# Antibody Fv variants against a Pseudomonadota toxin

## The starting design and its site

The starting design was an antibody Fv that sat across several strands of a Pseudomonadota toxin and the loops around them. All complexes described here were modeled, so every binding outcome is a prediction rather than a measurement.

Target sequence: MYYNQTDVVYEYSKEKSLLLKEGRGISFEEVVVAIENAGLLDIVLHPNTVKYAHQKMYVVEINNYAYLVPFVEKQNGVFLKTIFPCRKTTKKYLNSGMKVGIHEKK

Starting design: VH: QITLKESGPTLVKPTQTLTLTCTFSGFSLSTSGVHVSWIRQPPGKALEWLALIMGNNIKLNNPSLKSRLTVTKDTSKNQVVLTMTNMDPVDTATYYCARALNAFYFDYWGQGTLVTVSS VL: DIQMTQSPSSLSTSVGDRVTITCRASQGISIHLAWYQQKPGKAPKLLIYEASKLQSGVASRFSGSGSGTDFTFTISSLQPEDVATYFCQQHSVLRFTFGQGTKLEIK

In silico complex, binder last:
Amino acid sequence: MYYNQTDVVYEYSKEKSLLLKEGRGISFEEVVVAIENAGLLDIVLHPNTVKYAHQKMYVVEINNYAYLVPFVEKQNGVFLKTIFPCRKTTKKYLNSGMKVGIHEKK
Amino acid sequence: QITLKESGPTLVKPTQTLTLTCTFSGFSLSTSGVHVSWIRQPPGKALEWLALIMGNNIKLNNPSLKSRLTVTKDTSKNQVVLTMTNMDPVDTATYYCARALNAFYFDYWGQGTLVTVSS
Amino acid sequence: DIQMTQSPSSLSTSVGDRVTITCRASQGISIHLAWYQQKPGKAPKLLIYEASKLQSGVASRFSGSGSGTDFTFTISSLQPEDVATYFCQQHSVLRFTFGQGTKLEIK
């Protein structure tokens, strides 16, 4: 099952979205589309509690790769802070980029 | 004074849909960072998290239960409603609603309601 | 999924004894672990959150420690009212998972 999130307002910096698209190939607009179209895999807390106490992150699939998207809760939605591609998360939630065998398609 | 209380049917037949209502007081789900969750406990077994709804309308469902779960809220009535489709005898459990703040641990719980799924 | 393994599954000891219960996560969960007490026929009660922080209104004889994968819950001096099942819960990732519990009895 996927976590479909209708009725959530997604806020973010348009300037940062452009920088992320240029630098990391993924924009906040693409993240929002993925979340709303069954690309949301999980919501997790940041493991580094010294620097990021209670920091929630979306786990989002885009083009067979998983991204971590830290966010802050707002009254009617969220503010998206940034986007990290993550190889460990890709392996954990998706059949990783290793070629080891069969697969299946769905 | 924070309270939560579960209500709904206590007996459901296999294949039917269960609808449970959590009525709470002493807090508002419209407040940022406030969450209400559904958790169940089969007799003699571990607790199992089912679903959670945040004050900002984010809804989380246990992926092992797939699309069987729907959670909604009515902020004006201080209610959260769980709907669970295609009930089976293995779904017999005490169902709790609980509150969480900012994280996903549950600081206040309702008393629970036993739901038996039987022919 | 992150499996939570508690040890021991049951424990019988005397009033005044120190009780130690452990919880191991199958993956690192930082400090995102909570401990609950559940008395027969009652809802769970939160005792410890974020591995070591005591919930308001909970007796100071209860404590928790640990990070990563290995966590410990302690009752410094067991009281008669502490007869219950104790269980941990990871709150790091979905699906939030609970330990199977440790049933604590008094001899």
């Amino acid at each position: 099952m996927y976590y479909n999130q209708t009725d959530v307002v997604y806020e973010y910096s348009k300037e940062k979205s452009l920088l992320l698209k240029e630098g990391r190939g993924i924009s906040f607009e693409e993240v929002v589309v993925a979340i709303e179209n069954a690309g949301l895999l999980d919501i997790v807390l940041h493991p580094n509690t010294v620097k990021y106490a209670h920091q929630k992150m979306y786990v989002v699939e885009i083009n067979n790769y998983a991204y971590l998207v830290p966010f802050v809760e707002k009254q009617n939605g969220v503010f998206l802070k940034t986007i990290f591609p993550c190889r460990k998360t890709t392996k954990k939630y998706l059949n990783s980029g290793m070629k080891v065998g069969i697969h299946e398609k769905k | 004074q924070i309270t939560l209380k579960e209500s709904g049917p206590t007996l459901v037949k296999p294949t039917q849909t269960l609808t449970l209502t959590c009525t709470f007081s002493g807090f508002s789900l419209s407040t940022s960072g406030v969450h209400v969750s559904w958790i169940r406990q089969p007799p003699g077994k571990a607790l199992e998290w089912l679903a959670l709804i945040m004050g900002n309308n984010i809804k989380l469902n246990n992926p092992s239960l797939k699309s069987r779960l729907t959670v909604t809220k009515d902020t004006s009535k201080n209610q959260v409603v769980l709907t669970m489709t295609n009930m089976d005898p293995v779904d017999t459990a005490t169902y709790y609603c609980a509150r969480a703040l900012n994280a996903f641990y549950f600081d206040y719980w309702g008393q629970g309601t036993l739901v038996t799924v039987s022919s | 999924d992150i499996q939570m393994t508690q040890s021991p599954s049951s424990l019988s000891t005397s009033v005044g004894d120190r009780v130690t219960i452990t919880c191991r996560a199958s993956q690192g969960i930082s400090i995102h672990l909570a401990w609950y007490q559940q008395k027969p026929g009652k809802a769970p009660k939160l005792l410890i959150y974020e591995a070591s922080k005591l919930q308001s209104g909970v007796a100071s004889r209860f404590s928790g420690s640990g990070s990563g994968t290995d966590f410990t819950f302690t009752i410094s001096s067991l009281q008669p009212e502490d007869v219950a099942t104790y269980f941990c819960q990871q709150h790091s990732v979905l699906r939030f998972t609970f330990g199977q519990g440790t049933k604590l009895e008094i001899k």

Residues are numbered sequentially along each chain. In CDR-H2, heavy-chain I58 rested against target V8 and F71, and heavy-chain L60 against target I43. From CDR-H3, heavy-chain F104 covered target I43, L45 and K56, while heavy-chain H35 in CDR-H1 hydrogen-bonded to that same lysine. CDR-L3 followed the target strand from D42 to L45, and CDR-L1 met the loop just beyond it.

Each trial made one mutation in the working design, meaning the best design up to that point, and was compared with it.

## CDR-H2 and CDR-L3 along the target's strands

Trial 1 made heavy-chain L60->W, enlarging a CDR-H2 leucine that lay against target I43. Predicted affinity held about level, and the leucine stayed. The tryptophan reached target Y3, L40, L41 and D42, and heavy-chain N61 gained a backbone hydrogen bond with target Y2. However, heavy-chain H35 and K59 lost their bonds to the target, so gains and losses may have cancelled.

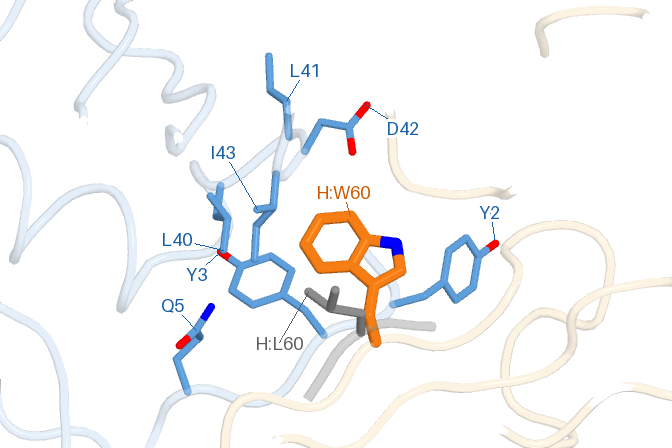
Heavy-chain L60->W, with the old side chain in gray, the new one in orange, and target residues including Y3 and L40 to I43 in blue. These views use one predicted model apiece and draw its polar contacts as dashes; the description keeps to bonds found in a majority of the models.

In trial 2, heavy-chain G55->L added a side chain to a CDR-H2 glycine that grazed target Q75. By the model, the variant was less likely to bind. Its placement was too uncertain to assign contacts, but the loop may need the small size or backbone freedom of glycine.

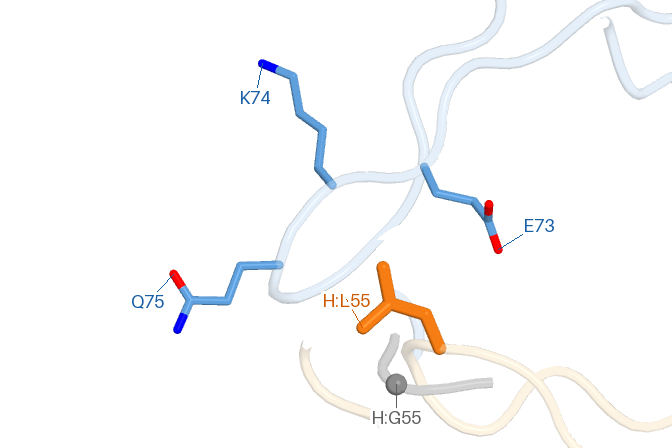
Heavy-chain G55->L beside target E73, K74 and Q75.

Trial 3 introduced light-chain H91->Y in CDR-L3, where the histidine only brushed target L45. Predicted affinity rose, and the mutation entered the working design. The tyrosine packed against target L45, although light-chain S92 lost its backbone hydrogen bond to that residue. Better coverage of the leucine by a larger aromatic ring probably outweighed the loss.

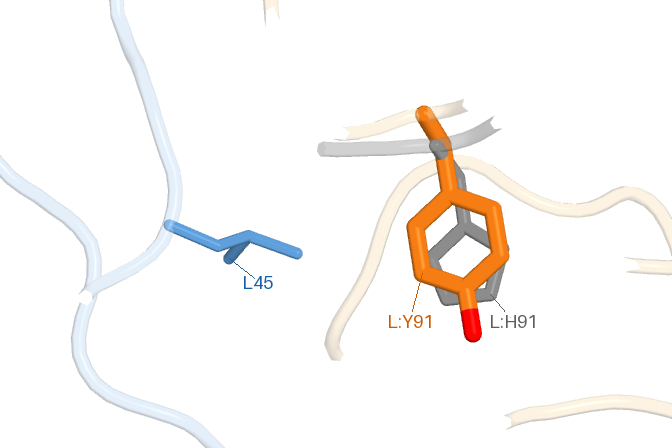
Light-chain H91->Y next to target L45.

Heavy-chain N61->L, in trial 4, replaced a CDR-H2 asparagine in marginal contact with target Y2 and Y3. The predicted affinity was essentially unchanged, so the mutation was not kept. The leucine found no consistent partner, which suggests that its nonpolar surface went unused.

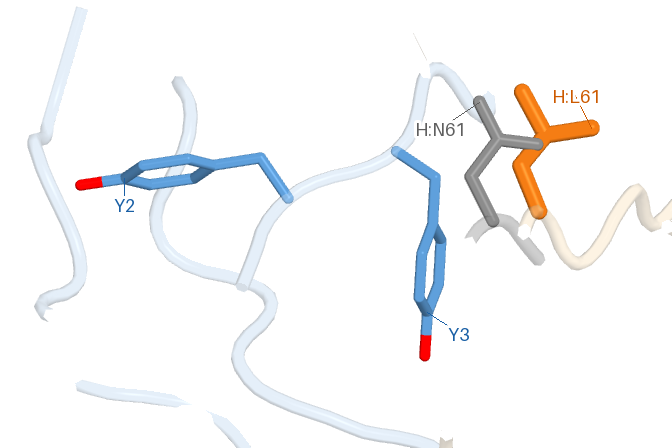
Heavy-chain N61->L near target Y2 and Y3.

Trial 5 tested light-chain L94->Y. This CDR-L3 leucine leaned on target D42 and hydrogen-bonded to it through its own backbone. Predicted affinity fell. The tyrosine still touched target D42 and formed a backbone bond with target I43, and the bond between light-chain S92 and target L45 returned. These contacts do not explain the decline, though the ring may have been an awkward fit.

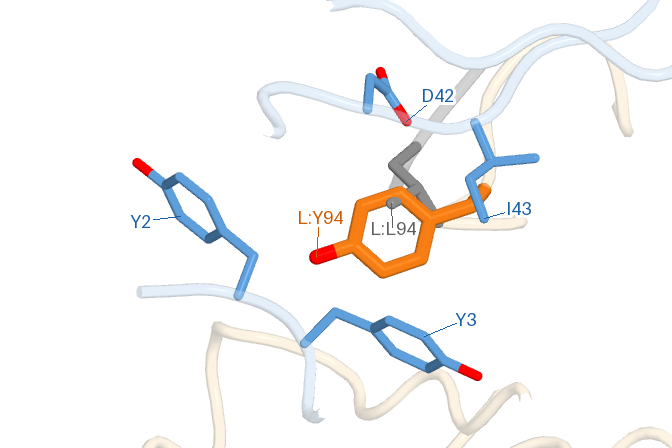
Light-chain L94->Y with target Y2, Y3, D42 and I43.

## CDR-H2 facing target F71, K56 and the N-terminus

In trial 6, heavy-chain I58->A shortened the side chain resting on target F71. The model rated the variant far less likely to bind and gave it no reliable pose. Alanine probably left a gap where the branched isoleucine had covered a hydrophobic patch.

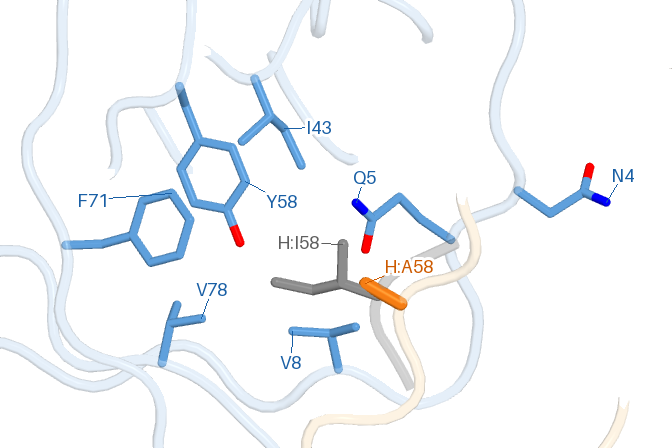
Heavy-chain I58->A among target residues including V8, Y58, F71 and V78.

Trial 7 made heavy-chain M54->R at a methionine that lay along target K56. Predicted affinity fell steeply. No dependable complex emerged, but placing a bulky, positively charged arginine beside a lysine is a plausible cause.

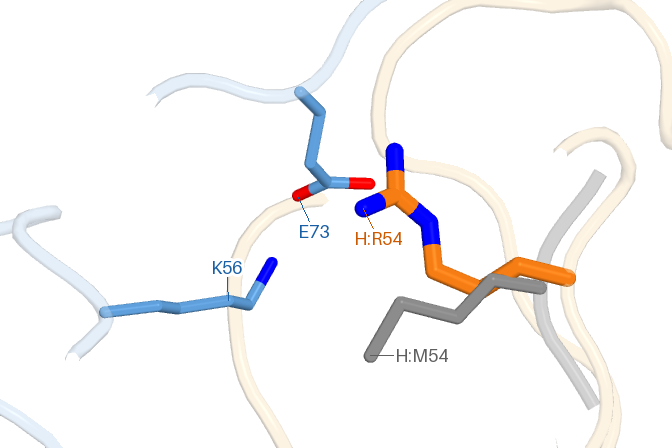
Heavy-chain M54->R near target K56 and E73, with the variant laid onto the earlier design's pose.

Trial 8 returned to the asparagine skimming target Y2 and Y3, with heavy-chain N61->V. The modeled likelihood of binding stayed about the same, and the asparagine was retained. Valine did settle against target Y3, but with leucine also neutral here, a nonpolar side chain seemed to offer little.

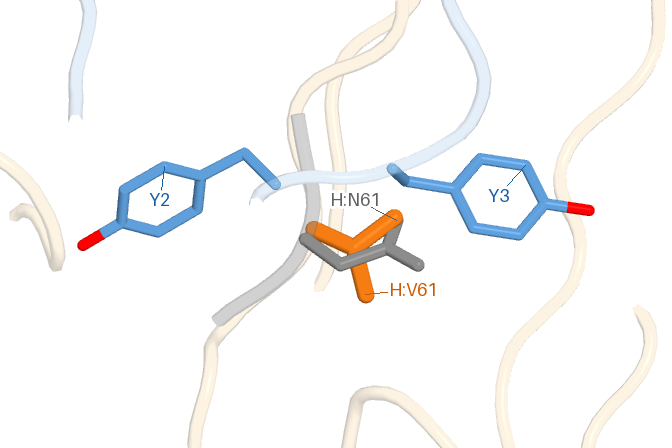
Heavy-chain N61->V beside target Y2 and Y3.

## The loops around target V44 and L45

Light-chain V93->T, in trial 9, exchanged a methyl group for a hydroxyl in CDR-L3. The valine had made only glancing contact with target D42, V44, K92 and Y93. Predicted affinity rose, and the mutation was carried forward with light-chain H91->Y.

The threonine sat against target V44, and light-chain S92 regained its backbone bond with target L45. Light-chain L94 moved from target D42 to I43, making both side-chain contact and a backbone bond. Threonine suits extended backbones and may have aligned the loop with the target strand. The same backbone bonds had appeared in trial 5, however, so they alone did not ensure a gain.

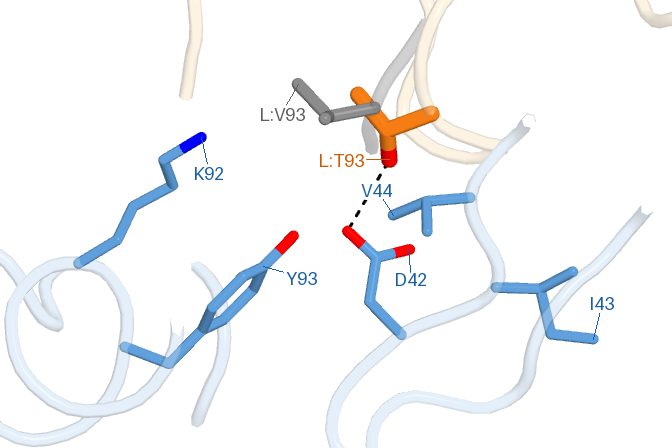
Light-chain V93->T with target D42 to V44, K92 and Y93.

Trial 10 made heavy-chain A103->S, adding a hydroxyl to a CDR-H3 residue at the fringe of target L45 and H54. By the model, this variant was far more likely to bind, and it became the working design.

The serine touched the target no more than alanine had, so its own contacts do not explain the gain. Elsewhere, heavy-chain H35 switched its hydrogen bond from target K56 to E73, heavy-chain M54 left that lysine, and the backbone of light-chain L94 bonded to target Y2. The serine may have acted indirectly, by adjusting how the loops sat.

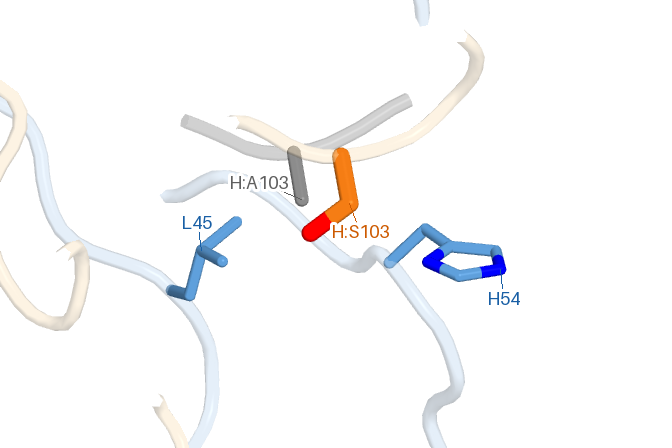
Heavy-chain A103->S near target L45 and H54.

In trial 11, light-chain H32->Y replaced a CDR-L1 histidine that touched target L45 and T49 and hydrogen-bonded to the backbone of target H46. Predicted affinity dropped. The tyrosine kept those contacts and added packing against target H46 and H54. Yet heavy-chain N102 lost target H54, and heavy-chain W49 and N61 lost target Y2. The larger ring may have gained its contacts at the heavy chain's expense.

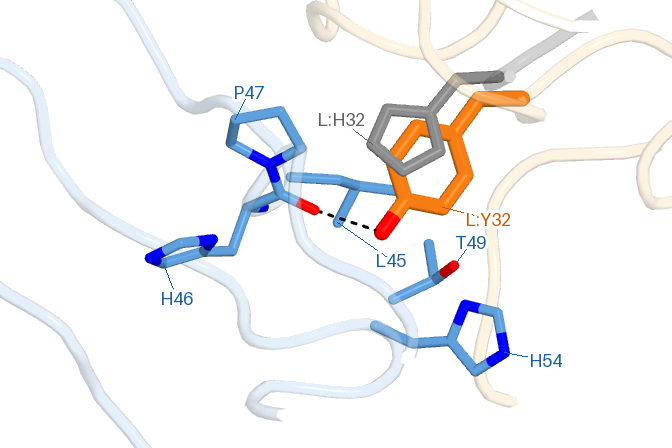
Light-chain H32->Y with target L45, H46, P47, T49 and H54.

Trial 12 introduced light-chain S92->F at the serine whose backbone paired with that of target L45. Binding became far less likely in the model, which could not place the variant with confidence. Backbone pairing brings two chains close together, and there was probably no room for a phenyl ring.

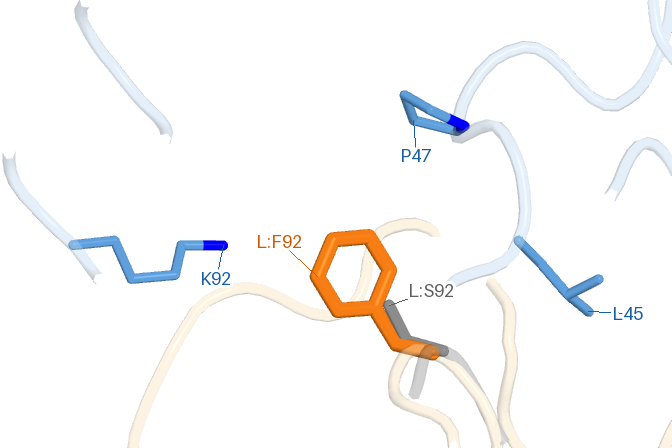
Light-chain S92->F near target L45, P47 and K92, with the variant superimposed on the earlier design's pose.

## The patch around target Y2 and I43

Trial 13 made light-chain L94->W. The leucine now nestled against target I43, with its backbone bonded to target Y2 and I43. A large fall in predicted affinity followed. The pose shifted, leaving the tryptophan only skirting target E36, N37 and A38, while heavy-chain W49 and L60 lost contact with the target's N-terminus. As with tyrosine, the side chain was probably too bulky for this site.

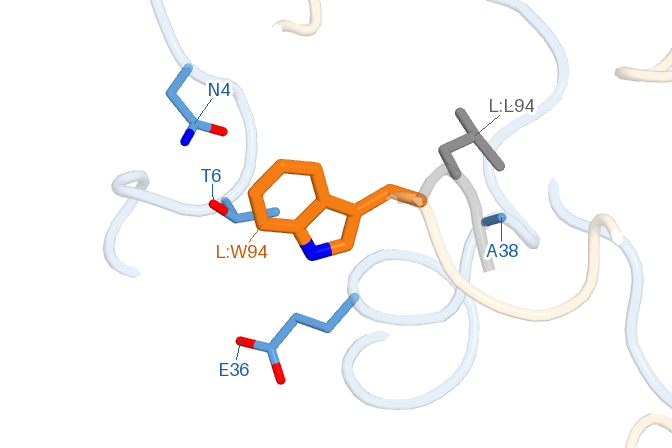
Light-chain L94->W with target N4, T6, E36 and A38, the old binder laid onto the new pose.

Trial 14 repeated heavy-chain L60->W, now at a leucine that touched target Y2 and Y3 as well as I43. This time predicted affinity fell. The tryptophan lay along target L40 to I43, heavy-chain W49 and N61 lost target Y2, and heavy-chain N102 lost target H54. A swap that was neutral in trial 1 had probably become costly because there was now more N-terminal packing to disturb.

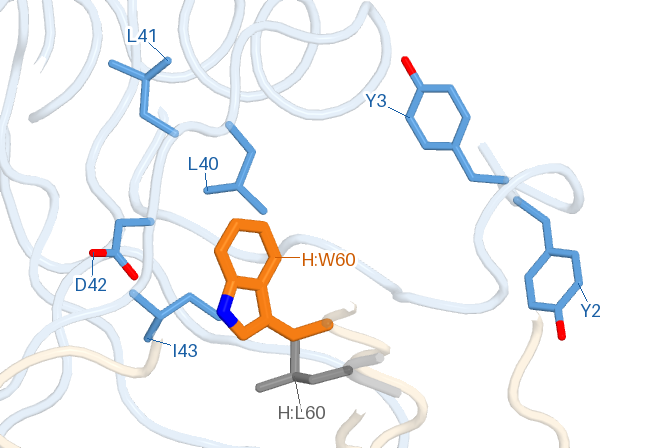
Heavy-chain L60->W with target Y2, Y3 and L40 to I43.

With light-chain L94->D, trial 15 put an acidic residue in place of the leucine engaging target Y2 and I43. The variant was much less likely to bind, by the model, and had no trustworthy pose. Aspartate would give up hydrophobic contact and bring negative charge near target D42. Together with the aromatic replacements, this suggested a need for a medium-sized nonpolar side chain.

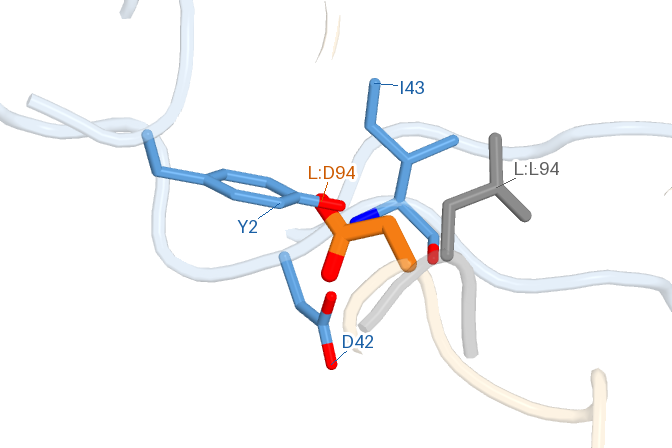
Light-chain L94->D near target Y2, D42 and I43, with the variant placed on the earlier design's pose.

## Heavy-chain polar contacts at target D7 and E73

Trial 16 tested heavy-chain N57->R, at a CDR-H2 asparagine that lay against target D7 and hydrogen-bonded to its backbone. Predicted affinity fell sharply. The arginine still touched target D7 but bonded to target N76 instead. Farther away, heavy-chain L60 and light-chain L94 lost target Y2, and light-chain R95 lost its bond to the backbone of target L41. The long side chain formed no salt bridge with the nearby aspartate and may have nudged the wider interface out of place.

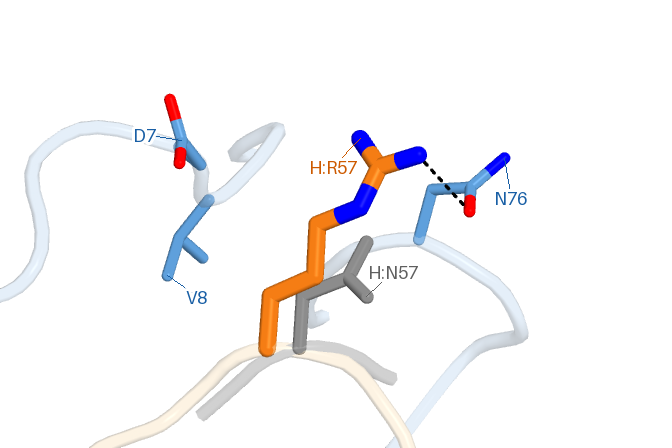
Heavy-chain N57->R beside target D7, V8 and N76.

In trial 17, heavy-chain H35->Q replaced the CDR-H1 histidine bonded to target E73. The model judged binding far less likely. Glutamine made no lasting contact with the target, and heavy-chain W49, heavy-chain L60 and light-chain L94 all lost target Y2. Although glutamine can form hydrogen bonds, its flexible side chain apparently could not reproduce the geometry of the histidine ring.

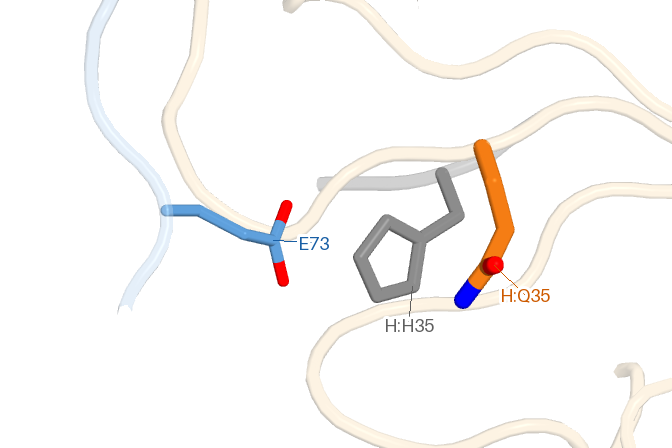
Heavy-chain H35->Q next to target E73.

## The interface as a whole

The best design combined light-chain H91->Y, light-chain V93->T and heavy-chain A103->S. Its predicted affinity was far above that of the start, and its interface was modeled with confidence.

Final design: VH: QITLKESGPTLVKPTQTLTLTCTFSGFSLSTSGVHVSWIRQPPGKALEWLALIMGNNIKLNNPSLKSRLTVTKDTSKNQVVLTMTNMDPVDTATYYCARALNSFYFDYWGQGTLVTVSS VL: DIQMTQSPSSLSTSVGDRVTITCRASQGISIHLAWYQQKPGKAPKLLIYEASKLQSGVASRFSGSGSGTDFTFTISSLQPEDVATYFCQQYSTLRFTFGQGTKLEIK

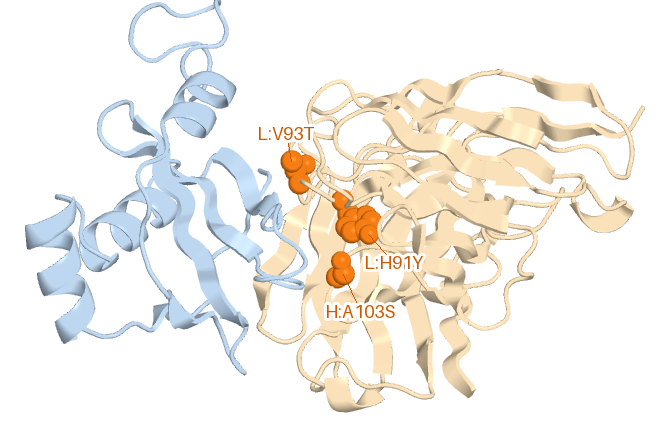
The whole final complex, with the target in pale blue, the binder in pale orange, and side chains that differ from the start as orange spheres.

The predictions favored a binder that paired its CDR-L3 backbone with target I43 and L45 and covered the side chains of that strand. On the light chain, this meant tyrosine at 91, a small serine at 92, threonine at 93 and a medium-sized aliphatic leucine at 94, with histidine preferred to tyrosine at 32. Heavy-chain F104 against target L45 and K56, and a salt bridge from light-chain R95 to target D42, were also part of the interface, though neither was varied.

On the heavy chain, the predictions favored a substantial hydrophobic side chain at 58 against target F71, leucine at 60 against target Y2, Y3 and I43, histidine at 35 facing target E73, and asparagine at 57 against target D7. Serine was preferred to alanine at heavy-chain 103, while heavy-chain 61 tolerated both replacements tried.

The changes to avoid, by the model, were added bulk at heavy-chain 55 and 60 or light-chain 32, 92 and 94, arginine at heavy-chain 54 or 57, and aspartate at light-chain 94. New local contacts did not raise predicted affinity when they came with a looser hold on target Y2.